# Changing a minibinder against a Larkinella DUF4468 protein

The target was a DUF4468 domain-containing protein from Larkinella, possibly one domain of it, and the binder was a 66-residue minibinder.

Target sequence: MKSLLPLLGLLIALTSFAQDDENNRFPVDPDSKLITYSRVIPVAGATKEQLTGRIKYYFTHAFRERTLRYIESDAPSGLVSTKGVLWLDLGPGNLLAPYEEFLLPVSVWVKDGRYRYVISHIYALEHNSANDVPLETWVKRTASNRFKNRVEEVIQKFIADLNACMQNNKLDDF

Starting design: SPLERFARFLLEQAKEPGFSRRSARREIREILRQAGLPRLIDEALARFDRFAAADESGYFRRRADD

This is the structural model for those sequences.
Amino acid sequence: MKSLLPLLGLLIALTSFAQDDENNRFPVDPDSKLITYSRVIPVAGATKEQLTGRIKYYFTHAFRERTLRYIESDAPSGLVSTKGVLWLDLGPGNLLAPYEEFLLPVSVWVKDGRYRYVISHIYALEHNSANDVPLETWVKRTASNRFKNRVEEVIQKFIADLNACMQNNKLDDF
Amino acid sequence: SPLERFARFLLEQAKEPGFSRRSARREIREILRQAGLPRLIDEALARFDRFAAADESGYFRRRADD
Repeated sequence: MKSLLPLLGLLIALTSFAQDDENNRFPVDPDSKLITYSRVIPVAGATKEQLTGRIKYYFTHAFRERTLRYIESDAPSGLVSTKGVLWLDLGPGNLLAPYEEFLLPVSVWVKDGRYRYVISHIYALEHNSANDVPLETWVKRTASNRFKNRVEEVIQKFIADLNACMQNNKLDDF
Repeated sequence: SPLERFARFLLEQAKEPGFSRRSARREIREILRQAGLPRLIDEALARFDRFAAADESGYFRRRADD
């Protein structure tokens, strides 16, 4: 098993994701050069146990493609992680329009009263092989700003839903 | 619904080597209790059992294991 802690520490070099720059579609960690979404979120009054349950529950239903991509947890460190597939329809009415699937590795570190999420090492999946393409490479290859904006929108919605789940005890409202 | 997806995820996990419907039901209870949703446990288990019944071979095998 690769150690994720040292890598996560480097990736969390606190590249801000509160930037309002629409022209900077994807937040890039300047040290690793990887597209990385990371933030520490306080949840007043929530215990580590409660946040652990909330994130496990979210992971079980957050992804459209239910795969057996596992949910890993490590109680001492407070880590709960998964790899899920987000699905993106790129063509609004063209039956030949491609769709994209993105592998989204998500790590959440929980403590009493707060959590940190880290999403990095995102891949665009190829239907026919292990020729998965790092998101960074996919972005360079893709000329369409519409497609890039759509990918960013889907990832941001995933994050917003994750944060809503962690902040709200009414997890069945979706 | 989220609860439906949750129950279905745990049923699929129960089909993996080293897992069982019994362990999946236990995990359903624990996750919902931890998340602060104990009121949903009975409904989640009912949905789990309904999905398992739709999976004919798995359902009968689980009942024999109890």

All structures and binding effects described here were computed, not measured.

The starting design met the target mainly through two helices. From the first, Pro2, Arg5, Phe6 and Phe9 lay across the target's Tyr57, Thr60, His61, Ile71 and Phe174. From the second, Ile31, Leu32, Gln34 and Ala35 rested along the target helix running from Glu49 to Tyr57, while Arg33 formed a salt bridge with the target's Glu49. Leu37, in the following loop, touched the target's Tyr57 and Leu171.

Each trial changed the binder and was compared with the working design, the best one so far.

## Trial 1: Phe6Trp

Phe6Trp was predicted to impair binding severely. The phenylalanine, in the first helix, had packed against the target's Tyr57 and Thr60, and the variant could not be placed with confidence. Tryptophan is also aromatic, but larger and partly polar, so the site may need a close match to the phenyl ring.

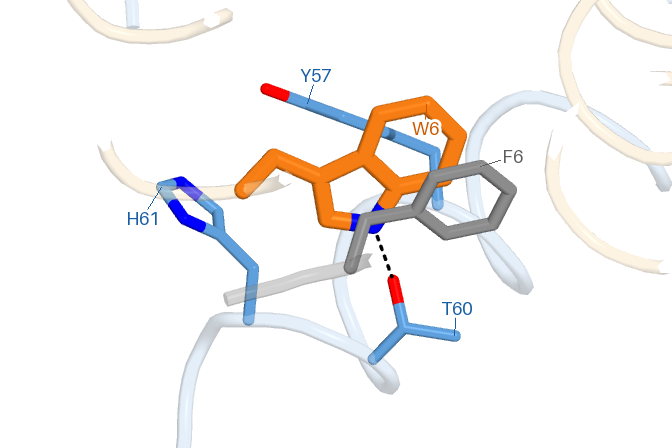
Phe6Trp beside the target's Tyr57, Thr60 and His61, with the old side chain gray, the new one orange and target residues blue. Dashes in these pictures mark polar contacts in a single prediction; some don't hold up in repeat predictions, and the text doesn't count them.

## Trial 2: Gln34Asn + Leu40Arg

With Gln34Asn + Leu40Arg, predicted affinity was higher. The shorter Asn34 packed on the target's Glu49, just as glutamine had. In the third helix, Leu40 had only grazed the target's Tyr57, whereas Arg40 reached the target's Asp172 and formed a salt bridge. That charge pairing is the likelier explanation, although neither change was tested alone. Both entered the working design.

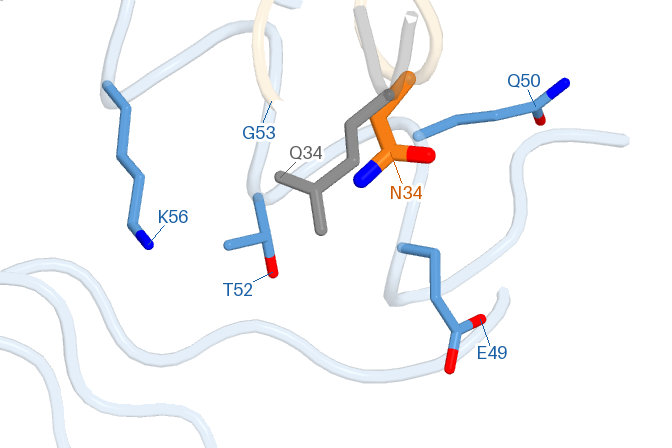
Gln34Asn near the target's Glu49, Gln50, Gly53 and Lys56.

## Trial 3: Glu27Met + Ile31Thr

Glu27Met + Ile31Thr came out far behind in the prediction. In the second helix, Glu27 had brushed the target's Lys56, and Ile31 had covered Gly53, Lys56 and Tyr57. No reliable pose emerged for the variant. Threonine offers less nonpolar surface and methionine removes a negative charge near the lysine, so either could have contributed.

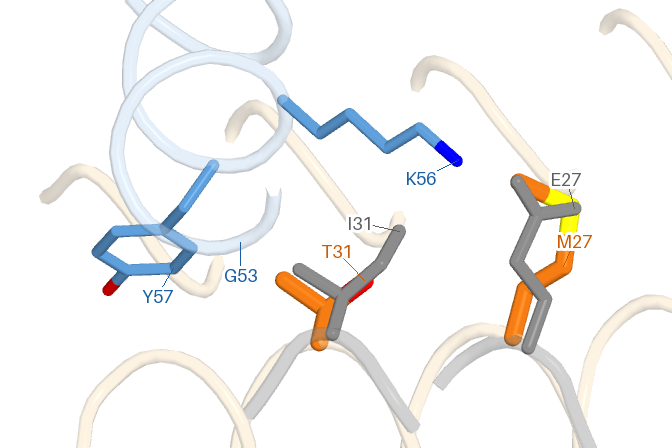
Glu27Met + Ile31Thr, laid onto the earlier design's pose, near the target's Gly53, Lys56 and Tyr57.

## Trial 4: Phe9Met

Phe9Met made a much poorer predicted binder. The ring, in the first helix, had nestled among the target's Thr60, Leu68, Tyr70 and Ile71. With methionine, the binder's position became uncertain. A flexible chain, though still hydrophobic, probably could not replace a broad, rigid ring.

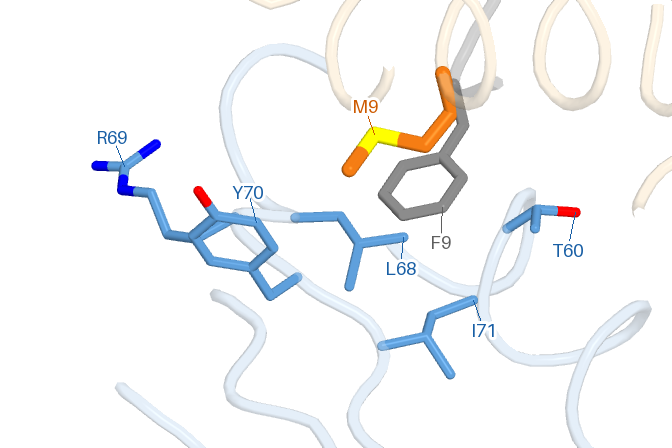
Phe9Met among the target's Thr60, Leu68, Tyr70 and Ile71.

## Trial 5: Leu32Met + Leu37Met

Leu32Met + Leu37Met was predicted to weaken binding greatly. Both leucines had leaned on the target's Tyr57, and Leu37 had also touched Leu171 and Asp172. The variant lacked a dependable placement. Branched side chains may fit around the tyrosine better than unbranched ones, but the loss could not be assigned to either position.

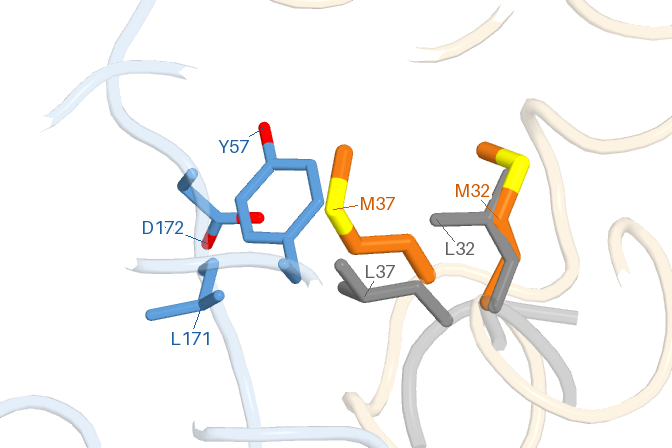
Leu32Met + Leu37Met around the target's Tyr57, Leu171 and Asp172.

## Trial 6: Phe6Arg

Predicted affinity was far lower with Phe6Arg. The ring that had packed on the target's Tyr57 and Thr60 gave way to a long, charged chain, and no convincing complex resulted. Together with the tryptophan trial, this suggested a need for a nonpolar side chain of about phenylalanine's size.

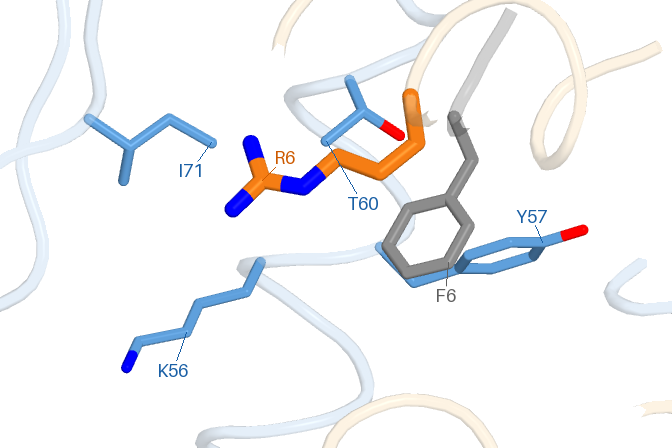
Phe6Arg, laid onto the earlier design's pose, near the target's Lys56, Tyr57, Thr60 and Ile71.

## Trial 7: Leu3Phe

Leu3Phe fell far behind in the prediction. Leu3, early in the first helix, had made a backbone hydrogen bond to the target's Tyr57, and the variant's pose was unresolved. Phenylalanine has the same backbone, so that contact alone did not explain the loss. The ring may have disturbed nearby packing.

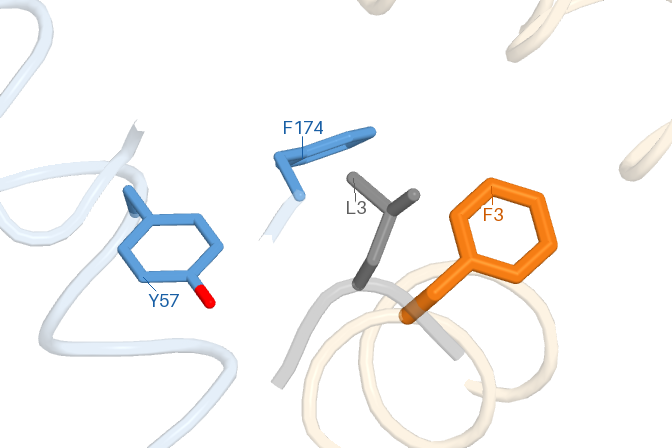
Leu3Phe near the target's Tyr57 and Phe174.

## Trial 8: Gln13Arg

Gln13Arg was predicted to impair binding sharply. The glutamine, in the first helix, had made only glancing contact with the target's Ile71, and the variant found no trustworthy position. So light a contact explained little, though an added positive charge near the target's Arg69 may have been unfavorable.

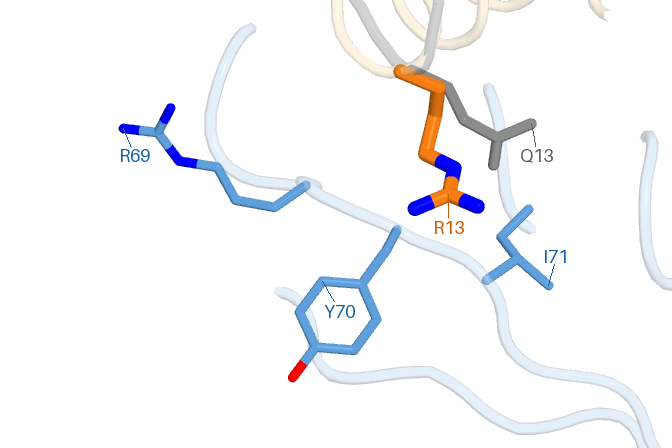
Gln13Arg, laid onto the earlier design's pose, beside the target's Arg69, Tyr70 and Ile71.

## Trial 9: Arg5Asn + Ala35Gln

The variant carrying Arg5Asn + Ala35Gln was a far poorer predicted binder. Arg5 had hydrogen-bonded to the target's backbone at His61 and Phe63 and packed on His61 and Glu65. Ala35 had sat against the target's Gly53 and Arg54. The variant's placement was unreliable. Asparagine may lack arginine's reach, and glutamine may crowd a spot where the helices approach closely.

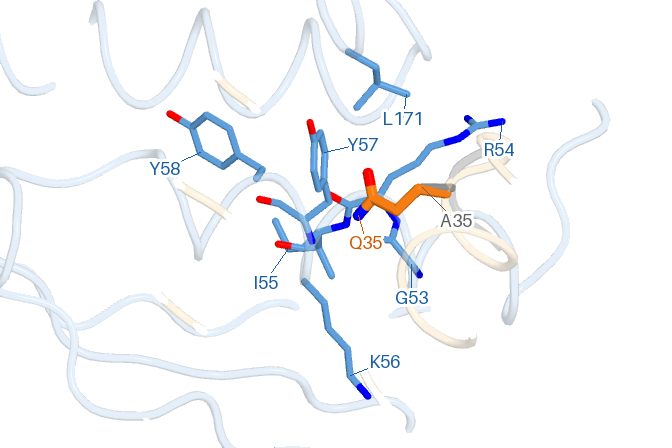
Ala35Gln, laid onto the earlier design's pose, near the target's Gly53, Arg54, Tyr57 and Leu171.

## Trial 10: Ile31Ala

Ile31Ala alone left predicted affinity much lower. A methyl group replaced the side chain that had spanned the target's Gly53, Lys56 and Tyr57, and the complex could no longer be modelled confidently. Glycine has no side chain, so the binder probably has to supply the nonpolar bulk here.

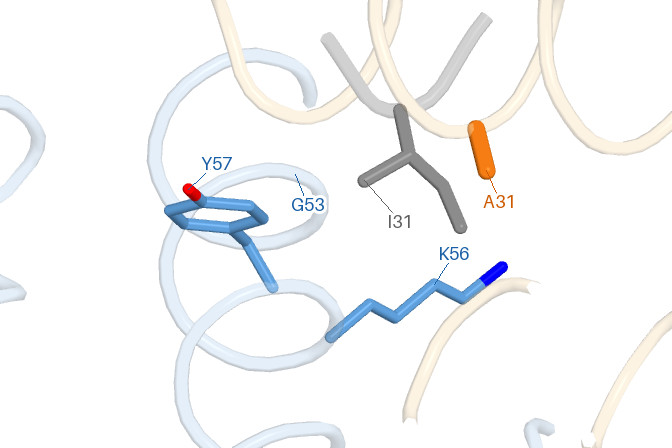
Ile31Ala, laid onto the earlier design's pose, facing the target's Gly53, Lys56 and Tyr57.

## Trial 11: Glu27Asp + Ala35Gln

Glu27Asp + Ala35Gln was predicted to weaken binding drastically, and its pose was doubtful. Aspartate kept the charge of Glu27, which had scarcely met the target's Lys56. Glutamine again replaced the alanine lying against the target's Gly53 and Arg54. Crowding at position 35 seemed the likelier cause, but it was not isolated.

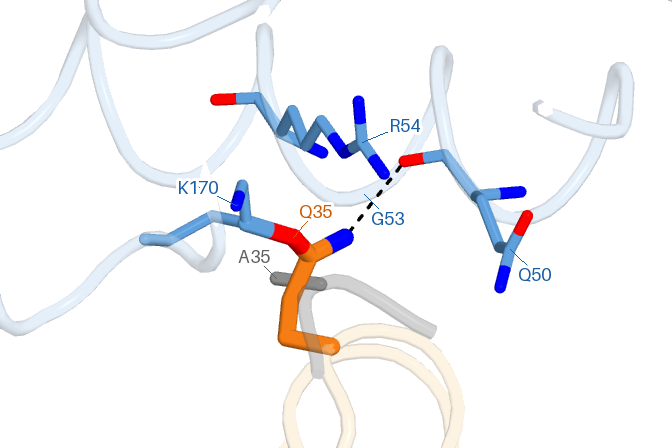
Ala35Gln near the target's Gln50, Gly53, Arg54 and Lys170.

## Trial 12: Pro2Asn

In the prediction, Pro2Asn came out far behind. The proline, at the start of the first helix, had packed on the target's His61 and Phe174. Asparagine yielded no well-defined complex. Proline's rigid, nonpolar ring plausibly suited those aromatic neighbors better than a polar amide did.

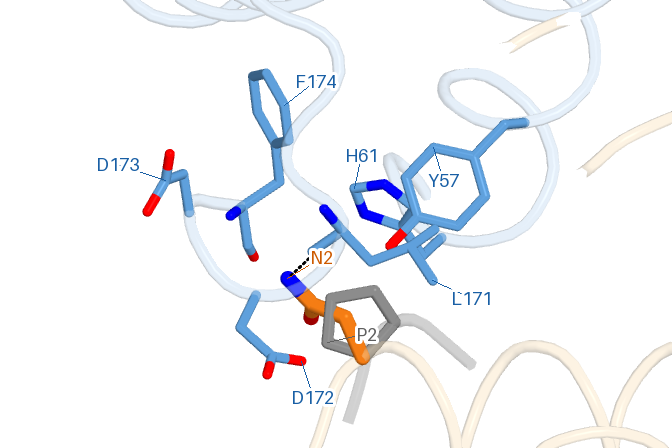
Pro2Asn near the target's Tyr57, His61 and Phe174.

## Trial 13: Ile31Asp

Ile31Asp produced a much poorer predicted binder, without a credible pose. Isoleucine had packed on the target's Gly53, Lys56 and Tyr57, and the lysine's charge evidently did not make an acid welcome. All three replacements tried here reduced nonpolar bulk, which suggested that this was what the position supplied.

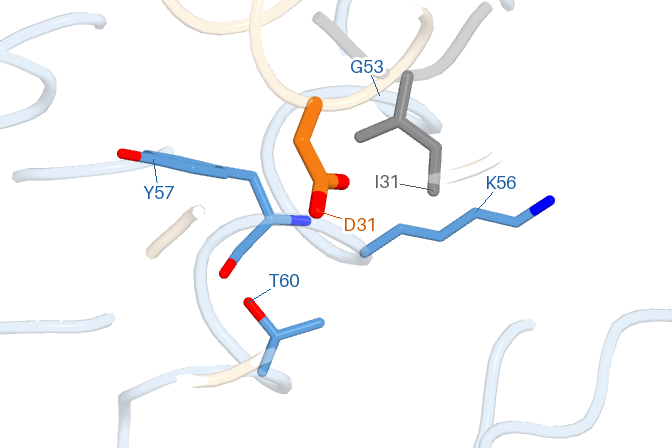
Ile31Asp, laid onto the earlier design's pose, near the target's Gly53, Lys56, Tyr57 and Thr60.

## Trial 14: Ala35Trp + Arg40Asn

For Ala35Trp + Arg40Asn, predicted affinity was far lower. A large ring replaced the alanine against the target's Gly53 and Arg54, while neutral asparagine replaced the arginine paired with the target's Asp172. The variant could not be positioned reliably. Crowding, the lost charge or both may have been responsible.

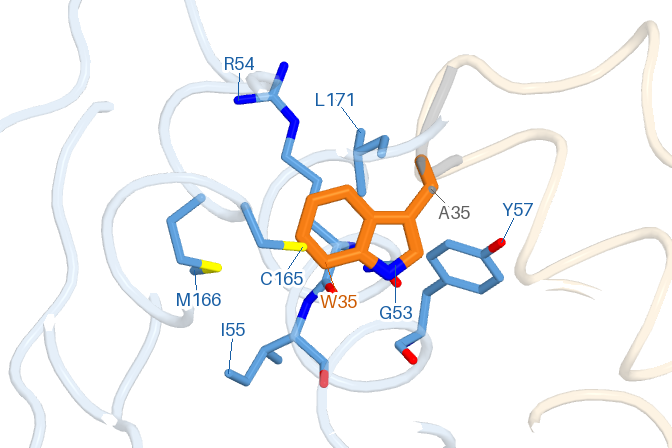
Ala35Trp, laid onto the earlier design's pose, near the target's Gly53, Arg54, Tyr57 and Leu171.

## Trial 15: Ala7Val

Ala7Val was predicted to improve binding. Neither residue at this first-helix position touched the target consistently, so the contacts did not explain the gain. Valine may have adjusted packing within the binder. The change joined Asn34 and Arg40 in the working design.

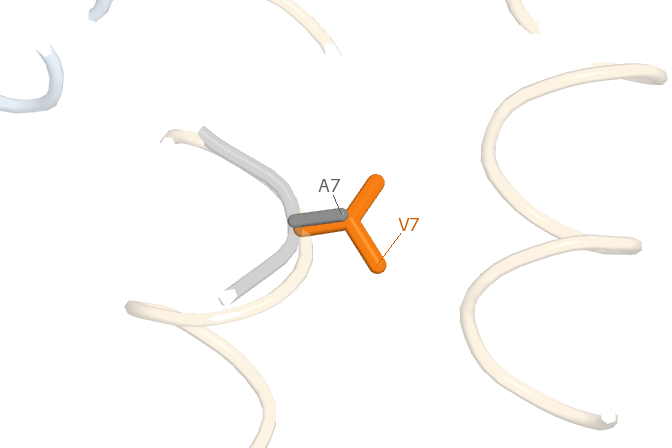
Ala7Val, with no target residue close enough to be drawn.

## Trial 16: Arg5Tyr + Arg40Trp

Arg5Tyr + Arg40Trp was predicted to impair binding heavily. Tyr5 still packed on the target's His61, but lost arginine's hydrogen bonds to the His61 and Phe63 backbone and its salt bridge with Glu65. Trp40 kept a contact with the target's Phe174 but lost the salt bridge with Asp172. Packing apparently could not replace these polar interactions, though each position's share remained unknown.

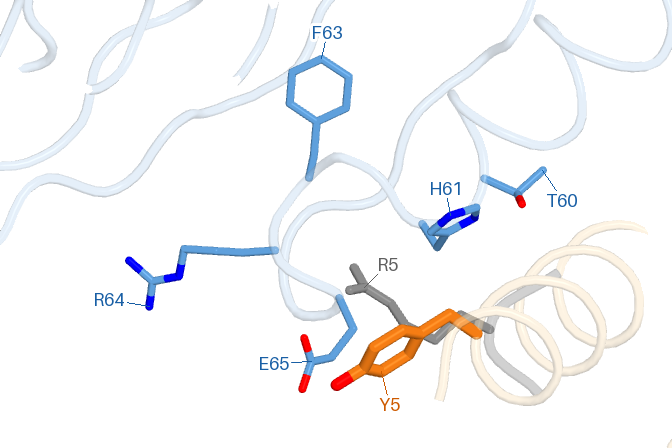
Arg5Tyr near the target's His61, Phe63, Arg64 and Glu65.

## The final design

The best design carried Ala7Val + Gln34Asn + Leu40Arg. It was a far better predicted binder than the starting design, with a confidently modelled interface.

Final design: SPLERFVRFLLEQAKEPGFSRRSARREIREILRNAGLPRRIDEALARFDRFAAADESGYFRRRADD

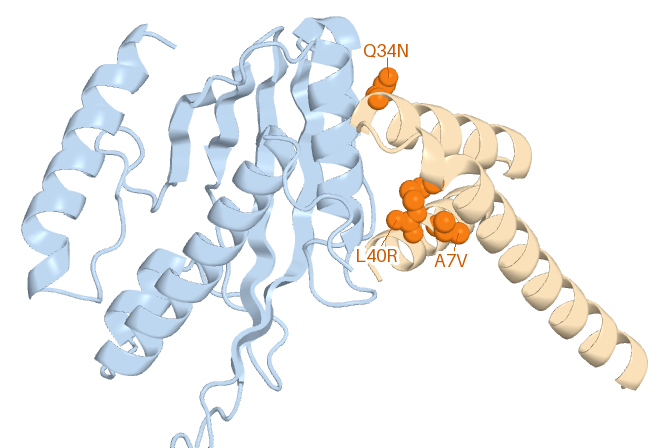
The final complex, with the target pale blue, the binder pale orange and the side chains that differ from the start as orange spheres.

## What this target wants from a binder

The predictions favored close nonpolar packing around the target's Tyr57, supplied by the binder's Phe6, Ile31, Leu32 and Leu37. They also favored phenylalanine at binder position 9, against the target's Thr60, Leu68, Tyr70 and Ile71, and proline at position 2, against His61 and Phe174. Leucine was preferred at position 3, valine at 7 and glutamine at 13, where it hydrogen-bonded to the target's Arg69 backbone in the final model.

On evidence from paired changes only, the predictions favored a small residue at binder position 35, facing the target's Gly53, and arginines at 5 and 40, reaching the target's Glu65 and Asp172. They argued against removing those charges, enlarging position 35, making position 31 smaller or polar, and assuming that one hydrophobic side chain can stand in for another.